An antibody Fv against a TfoX N-terminal domain-containing protein

The starting design was an antibody Fv that sat across two helical stretches and the neighbouring loops of a TfoX N-terminal domain-containing protein from Bythopirellula. All structures and binding effects described here were computed, not measured.

Target sequence: MFGGVCFMANGNMCVGAWKGSLVVRLARKKHDETQSETHVRPMDITGKVMRGWALVESAGIKSGSVLKSWVHRAAKFAELLPAK

Starting design: VH: EVQLQESGPSLVKPSQTLSLTCSVTGDSDTYVERSWIRKFPGNKLEYMGYIDPEGSTEYHPSLKSRISITRDTSKNQYYLQLNSVTTEDTATYYCARGAAGYWGQGTSVTVSS VL: DIVLTQSPATLSVTPGDSVSLSCRASQSISDYLHWYQQKSHESPRLLIKYATSLFSGIPSRFSGSGSGTDFTLSINSVETEDFGMYFCQQTSSFPPTFGGGTKLEIK

Computed backbone of the complex, before any changes:
């Protein structure tokens, strides 16, 4: 997918790793809210911003509990998607 | 839609404690950093500090001895307490989501005798 | 603390002009530079993250460039709704700091 490690839920990408950052997929309607968070970058590797996707820099993941929070948010969203 | 609203006194006397509340609606997410930022007369902005999802705080070094940021997640409220204010603390105070992507409307506070 | 110096302090233009606003950091901040707009009686609005990434809903006439210590916000063909204050912010090291602002005003 992005040349890194990827975790799937129901056949949909949930979280992954990219050059030391966490890649997460969240709802498109939450995009602006997510991008307002500290250490969050837009996912634009393809040359366009991918709404709903986010890169969370390692500096923004200060603890295992913060990491679990990001994974939980992504997993809850992925569970709402049709299975592939 | 996320909305942040600051509330508290508009006038505080020198040496007193300034106490402000940030009420959040449209988002009960406790996973997000909440911060306080103030704008002085003359358009100077200062990032005061934040509280993270675990309840840990980090403050601007110049304020560390007299600032406290706390929260009540059951009320979705975040609080700023600034002790021993002087007229130099006169500013518009904003709460914000994350580093500054979503800002409240701001509340003007004057410190005057 | 990292000092951000914005120039010019005031920029007077006619709608339709193209302009560039400067932000210079006292030390390298890589691309951890963000641009905000604040109109009278409004809260600041995020325009650009990480020097170049246009925030959602921001018109494409806004763009950002730079890395390290020298950064530029460009507005191609200024519109009447663009007048107001513009601030840069660094998030490379704590505390985050802001520039002193550039006022964009009608000539």
């Amino acid at each position: 997918m992005f040349g890194g490690v990827c975790f799937m839920a129901n056949g949909n990408m949930c979280v992954g790793a990219w050059k030391g950052s966490l890649v997460v997929r969240l709802a498109r309607k939450k995009h602006d809210e997510t991008q307002s968070e500290t250490h969050v970058r837009p996912m634009d590797i393809t040359g366009k911003v991918m709404r709903g996707w986010a890169l969370v820099e390692s500096a923004g993941i200060k603890s295992g509990s913060v990491l679990k929070s990001w994974v939980h948010r992504a997993a809850k969203f992925a569970e709402l998607l049709p299975a592939k | 839609e996320v909305q942040l609203q600051e509330s508290g006194p508009s006038l505080v006397k020198p040496s007193q404690t300034l106490s402000l509340t940030c009420s959040v609606t449209g988002d009960s997410d406790t996973y997000v950093e909440r911060s306080w930022i103030r704008k002085f007369p003359g358009n100077k902005l200062e990032y005061m500090g934040y509280i993270d999802p675990e309840g840990s705080t980090e403050y601007h070094p110049s304020l560390k001895s007299r600032i406290s940021i706390t929260r009540d997640t059951s009320k979705n409220q975040y609080y700023l307490q600034l002790n021993s204010v002087t007229t130099e603390d006169t500013a518009t105070y904003y709460c914000a989501r994350g580093a500054a992507g979503y800002w409240g409307q701001g509340t003007s506070v004057t410190v005057s005798s | 603390d990292i000092v951000l110096t914005q120039s010019p302090a005031t920029l007077s233009v006619t709608p339709g002009d193209s302009v560039s606003l400067s932000c210079r950091a006292s030390q390298s901040i890589s691309d951890y530079l963000h641009w905000y707009q604040q109109k009278s009686h409004e809260s600041p609005r995020l325009l650009i993250k990480y020097a170049t990434s246009l925030f959602s809903g921001i018109p494409s006439r806004f763009s950002g460039s730079g890395s390290g210590t020298d950064f530029t916000l460009s507005i191609n063909s200024v519109e009447t709704e663009d007048f107001g204050m513009y601030f840069c912010q660094q998030t490379s090291s704590f505390p985050p700091t802001f520039g002193g602002g550039t006022k964009l005003e009608i000539k």

Residues are numbered sequentially along each chain, not by an antibody scheme. At the centre of the interface, heavy-chain R97 of CDR-H3 formed a salt bridge with target E37 and hydrogen bonds with target S36 and the backbone of target E33. On one side, CDR-H1 and CDR-H2 reached the helix bearing target S65 and R73. On the other, the light chain covered target D32, Q35, E57 and the V40 to P42 loop. Each mutant was compared with the parent, meaning the best design up to that point.

The first mutant combined heavy-chain R97→A and A99→L with light-chain Y50→K and S56→G, and was predicted to impair binding severely. It could not be placed reliably on the target. Plausibly, alanine forfeited the central salt bridge, while lysine put a positive charge where a tyrosine had rested against target V40 and R41.

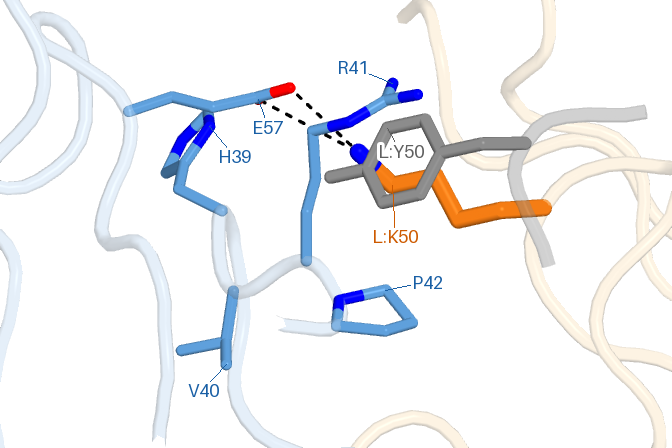
Light-chain Y50→K is shown near target V40, R41 and P42, with the old side chain gray, the new one orange and target residues blue. Here and below, any dashes link polar atoms that lie close in one sampled model; the text goes by what most predictions agree on, which may be fewer bonds.

Light-chain K49→Y and Y50→L together were predicted to impair binding. The lysine, a framework residue, had hydrogen-bonded to the backbone of target Q35 and V40, and its tyrosine neighbour had lain against target V40 and R41. Changing both may have loosened the hold on this loop, although the mutant's position was uncertain.

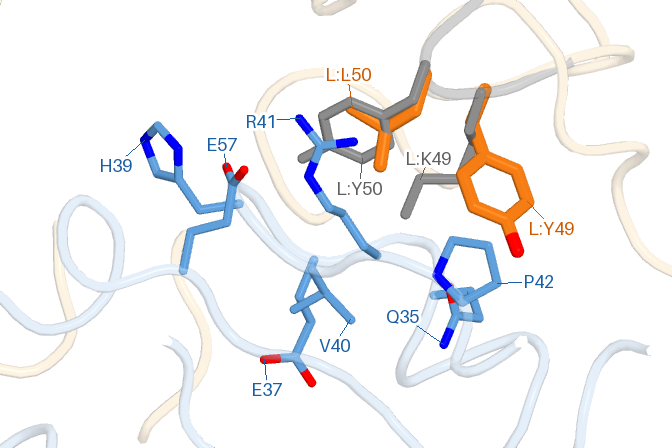
Light-chain K49→Y and Y50→L are shown near target Q35, V40 and R41, with the mutant laid onto the parent's pose.

Pairing light-chain Y32→Q with F55→H was predicted to impair binding too. The tyrosine had hydrogen-bonded to target E57, and the phenylalanine had leaned on target D32 and Q35. No dependable pose emerged, but the smaller, polar replacements may have offered less packing surface.

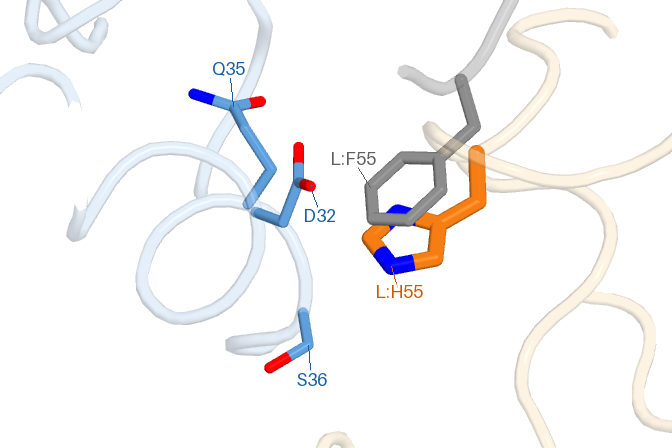
Light-chain F55→H appears beside target D32, Q35 and S36.

Heavy-chain Y31→M and Y102→F left predicted binding about the same, and the parent was retained. Methionine only grazed target S69 and R73, against which the tyrosine had packed. Phenylalanine preserved the contacts with target D32 and E33, suggesting that the hydroxyl of heavy-chain Y102 mattered little.

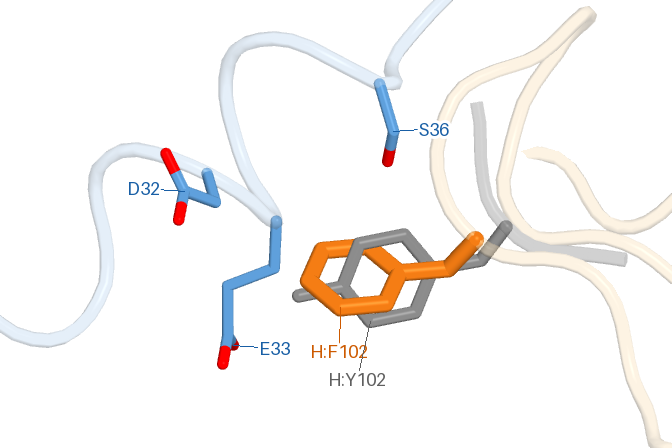
Heavy-chain Y102→F is drawn with target D32, E33 and S36.

Heavy-chain E54→D and A100→G, with light-chain S30→R and S53→N, made no appreciable difference to predicted binding and were not kept. The shorter aspartate still touched target S65 but lost the hydrogen bonds to target S63 and S65. Asparagine lay against target P42 as serine had, and neither glycine nor arginine held a lasting contact. A new hydrogen bond from heavy-chain Y31 to target H72 may have offset the losses.

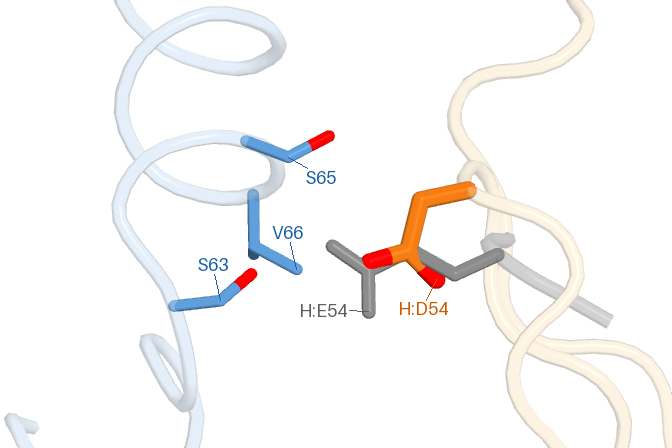
Heavy-chain E54→D is shown with target S63, S65 and V66.

A mutant carrying heavy-chain Y50→W, G101→E and Y102→S plus light-chain Y50→N was predicted to impair binding greatly. It lacked the hydroxyl that had bonded to target K62 and the rings that had covered target D32, E33, V40 and R41. The new glutamate may also have been repelled by the acidic helix nearby, though there was no trustworthy pose to check.

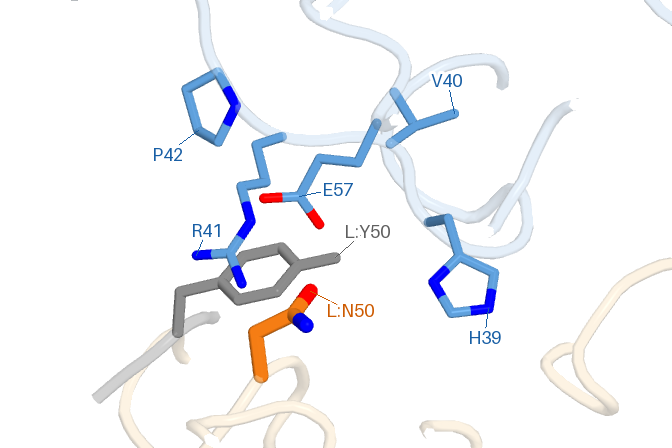
Light-chain Y50→N appears near target V40, R41 and P42.

Heavy-chain V32→K and G98→S, together with light-chain K49→R and Y50→R, were predicted to impair binding sharply. The valine had touched target E37, and the glycine had lain close to target S36 through T38, perhaps with little room to spare. Two arginines near target R41 could also have caused repulsion, but the mutant's placement was unresolved.

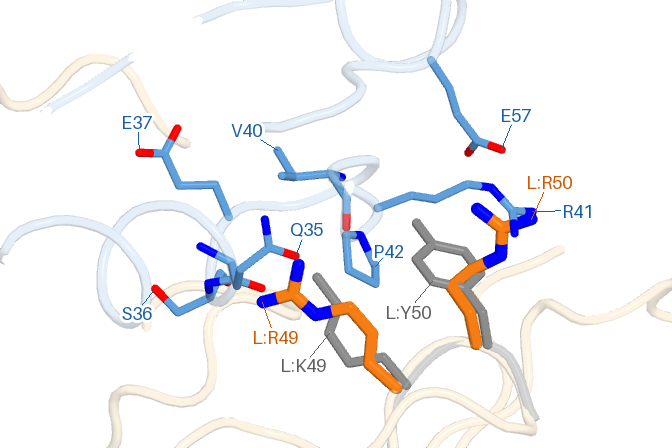
Light-chain Y50→R and K49→R are shown near target Q35, V40 and R41, with the mutant superimposed on the parent's pose.

Combining heavy-chain D29→F with light-chain Y32→F, F55→L and S56→R was predicted to impair binding. The substitutions removed the groups behind a salt bridge to target R73 and hydrogen bonds to target E57, D32 and R51, along with the ring against target Q35. These losses were a likely cause, though any replacement contacts could not be modelled reliably.

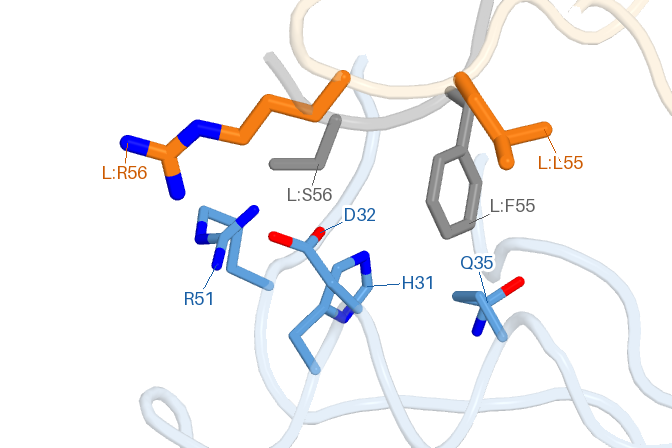
Light-chain S56→R and F55→L are drawn with target D32, Q35 and R51.

Heavy-chain A100→G with light-chain Y32→R was predicted to improve binding, and this mutant became the parent. In CDR-L1, arginine replaced a hydrogen bond to target E57 with a salt bridge, despite the like charge of nearby target R41. Light-chain Y50 also gained a hydrogen bond to target E57, while a few contacts elsewhere lapsed. Glycine gave up only a faint contact with target S36. The new charge pair was the likelier source of the gain, but it was not tested alone.

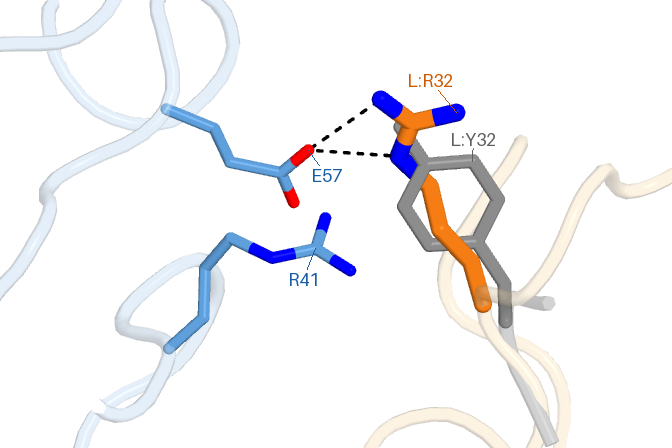
Light-chain Y32→R is shown with target R41 and E57.

On this parent, heavy-chain Y31→F and G101→R were predicted to impair binding. Phenylalanine lost the hydrogen bond to target H72 and settled against target V66, W70 and R73. Arginine added a salt bridge to target D32, where glycine had merely brushed target S36. With gains as well as losses, the contacts did not clearly explain the result.

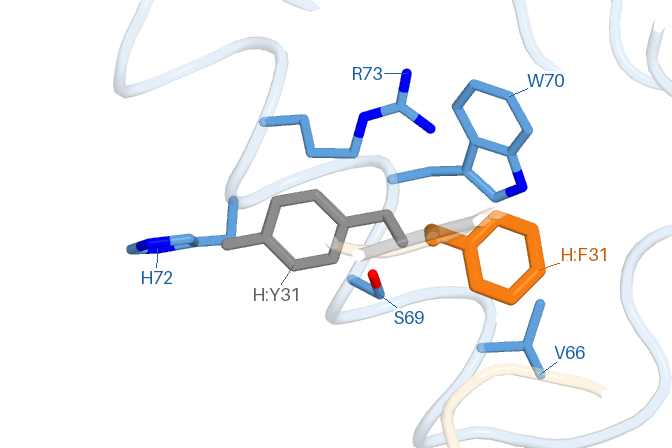
Heavy-chain Y31→F appears among target V66, W70, H72 and R73.

Heavy-chain E54→S and A99→F, with light-chain K49→Y and S53→N, were predicted to improve binding, and all four were carried forward. The pose shifted. Where alanine had held target T38, phenylalanine packed against target Q35 and S36 and formed a backbone-to-backbone hydrogen bond with the latter. Tyrosine exchanged the lysine's backbone bonds for a hydrogen bond to target D32 and packing on target D32 and Q35. Serine touched target S65 and V66, while asparagine stayed peripheral. The two new rings probably suited the helix surface, though neither was isolated. Light-chain K49→Y had earlier been part of an unfavourable pair, so a substitution should not be dismissed on one combination.

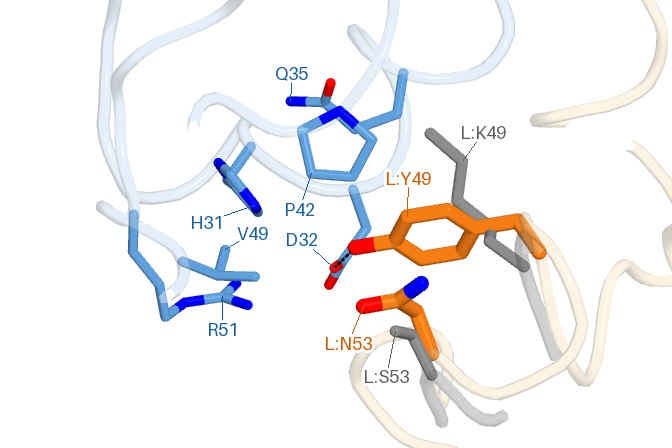
Light-chain K49→Y and S53→N are shown near target D32, Q35 and P42, with the old binder laid onto the new pose.

With heavy-chain S54→G and light-chain S56→N, predicted binding was essentially unchanged, so the parent stayed. Glycine weakened the contact with target S65 and V66. Asparagine kept the hydrogen bond to target D32, which came from the binder's backbone and so presumably depended little on the side chain.

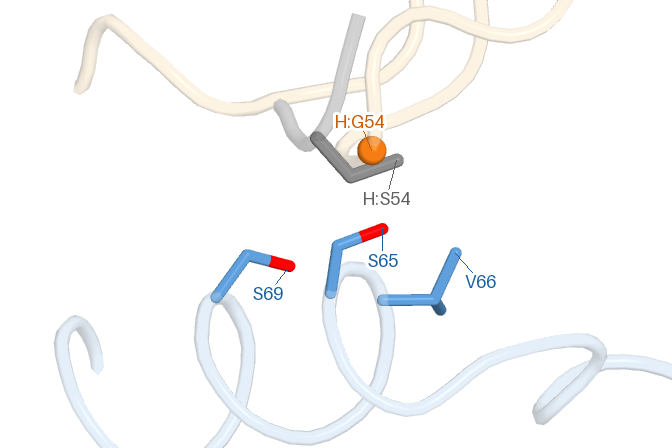
Heavy-chain S54→G is drawn beside target S65, V66 and S69.

The pair heavy-chain E33→Y and light-chain Y50→N was predicted to impair binding strongly. The glutamate had hydrogen-bonded to both the side chain and backbone of target T38, whereas tyrosine simply rested on target T38 and H39. Asparagine lost the bond to the backbone of target V40 and scarcely reached target R41 and P42. Either loss could have been costly.

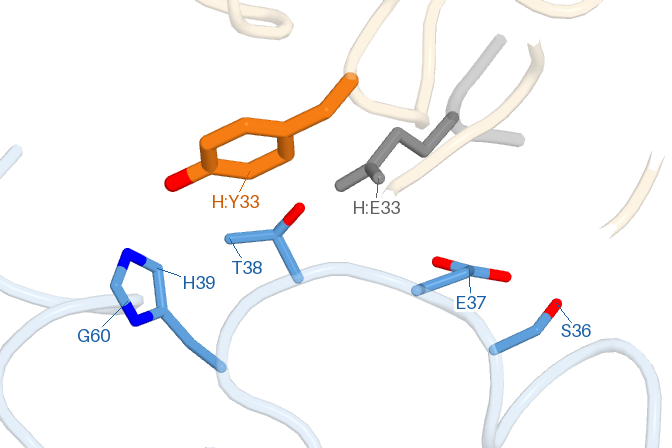
Heavy-chain E33→Y appears with target E37, T38 and H39.

Light-chain R32→Y and Y49→K, which restored two starting residues, were predicted to impair binding greatly. The salt bridge to target E57 reverted to a hydrogen bond, lysine bonded to target Q35 and V40 instead of target D32, and the pose shifted again. This supported the value of light-chain R32 and Y49 as a pair, without separating their contributions.

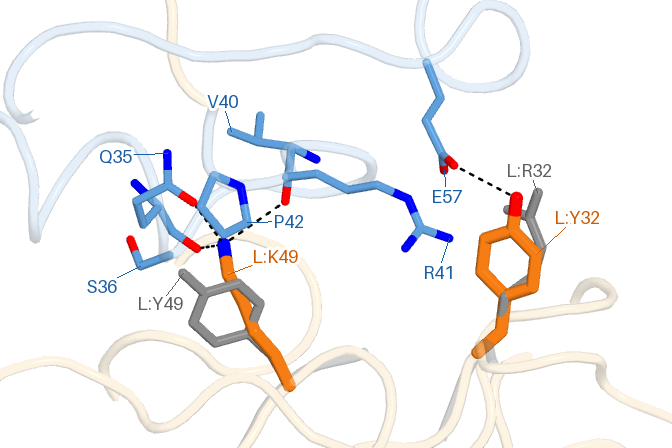
Light-chain Y49→K and R32→Y are shown near target Q35, V40 and E57, with the old binder laid onto the new pose.

Four heavy-chain substitutions, D29→E, F99→V, G101→E and Y102→L, were predicted to impair binding severely. In the parent, the aspartate paired with target K30 and the two rings covered target E33, Q35 and S36. The mutant had no well-defined pose, but smaller side chains and an added negative charge seemed ill suited to this acidic helix.

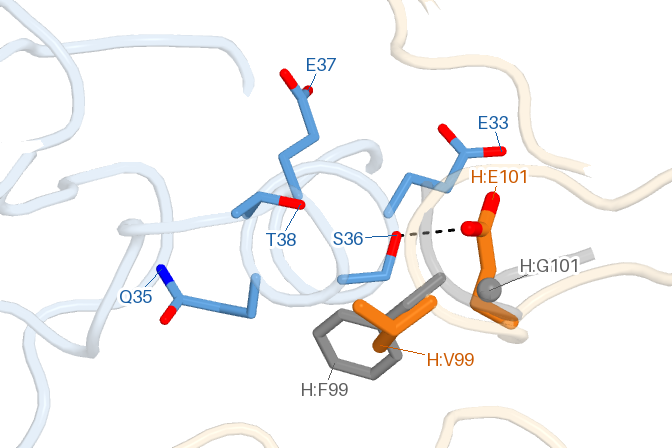
Heavy-chain F99→V and G101→E are drawn with target E33, Q35, S36 and E37.

Heavy-chain D52→N with light-chain F55→Y was predicted to improve binding, giving a new parent. Asparagine only skimmed target V66, as aspartate had, and tyrosine lay on target D32 and E33 just like phenylalanine. The contacts therefore did not explain the gain, although removing a charge at the edge of the interface may have helped.

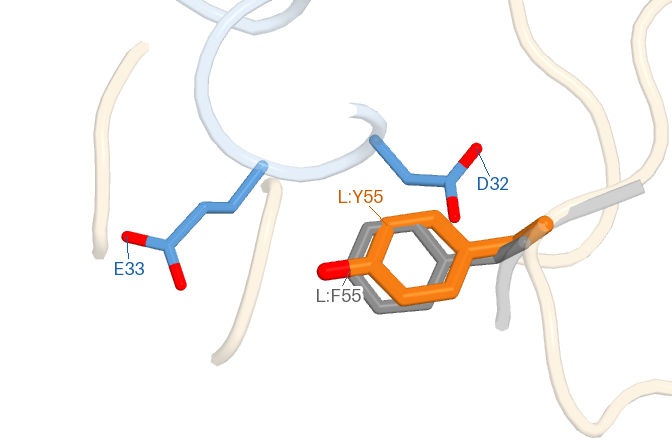
Light-chain F55→Y is shown beside target D32 and E33.

Introducing heavy-chain R97→L and Y102→G was predicted to impair binding. Leucine kept the backbone hydrogen bond to target S36 but could not form the arginine's salt bridges with target E33 and E37. Glycine lost the ring's contact with target E33. Lost charge pairing and lost packing may both have contributed.

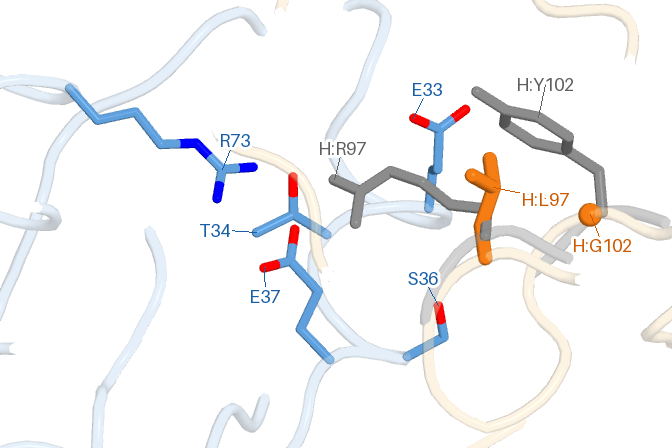
Heavy-chain R97→L and Y102→G appear with target E33, S36, E37 and R73.

The best design overall carried heavy-chain D52→N, E54→S, A99→F and A100→G, and light-chain Y32→R, K49→Y, S53→N and F55→Y. Together these were predicted to improve binding greatly over the start, and the interface was modelled with confidence.

Final design: VH: EVQLQESGPSLVKPSQTLSLTCSVTGDSDTYVERSWIRKFPGNKLEYMGYINPSGSTEYHPSLKSRISITRDTSKNQYYLQLNSVTTEDTATYYCARGFGGYWGQGTSVTVSS VL: DIVLTQSPATLSVTPGDSVSLSCRASQSISDRLHWYQQKSHESPRLLIYYATNLYSGIPSRFSGSGSGTDFTLSINSVETEDFGMYFCQQTSSFPPTFGGGTKLEIK

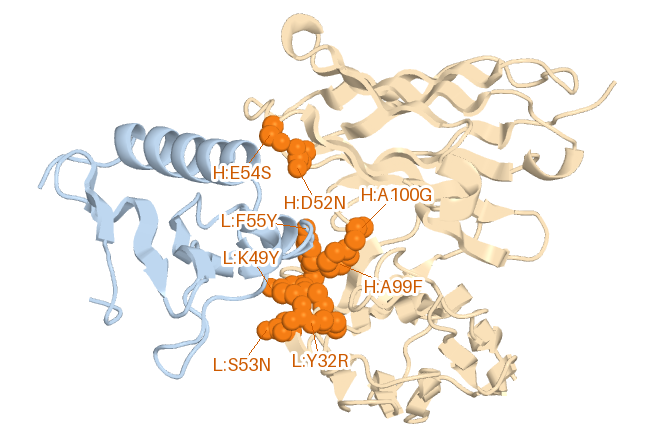
The whole final complex is shown with the target pale blue, the binder pale orange and the side chains that differ from the start as orange spheres.

The predictions favoured a binder that met the helix from target D32 to S36 with aromatic rings, supplied by heavy-chain F99 and Y102 and light-chain Y49 and Y55. They also favoured well-placed opposite charges: heavy-chain R97 against target E33 and E37, light-chain R32 against target E57, heavy-chain D27 and D29 against target K30, and light-chain D31 against target R41. The adjoining loop was held by the hydrogen bonds of heavy-chain E33 to target T38, and by light-chain Y50 lying along target V40 to P42. Heavy-chain position 54 tolerated several side chains.

The changes to avoid, on these predictions, were replacing light-chain Y50 or heavy-chain R97, D29 or E33, removing the ring at heavy-chain position 102, and putting a charged side chain in place of heavy-chain G101. Every mutant with one of these was predicted to impair binding, though each also carried other substitutions, so the preferences at single positions remained inferences.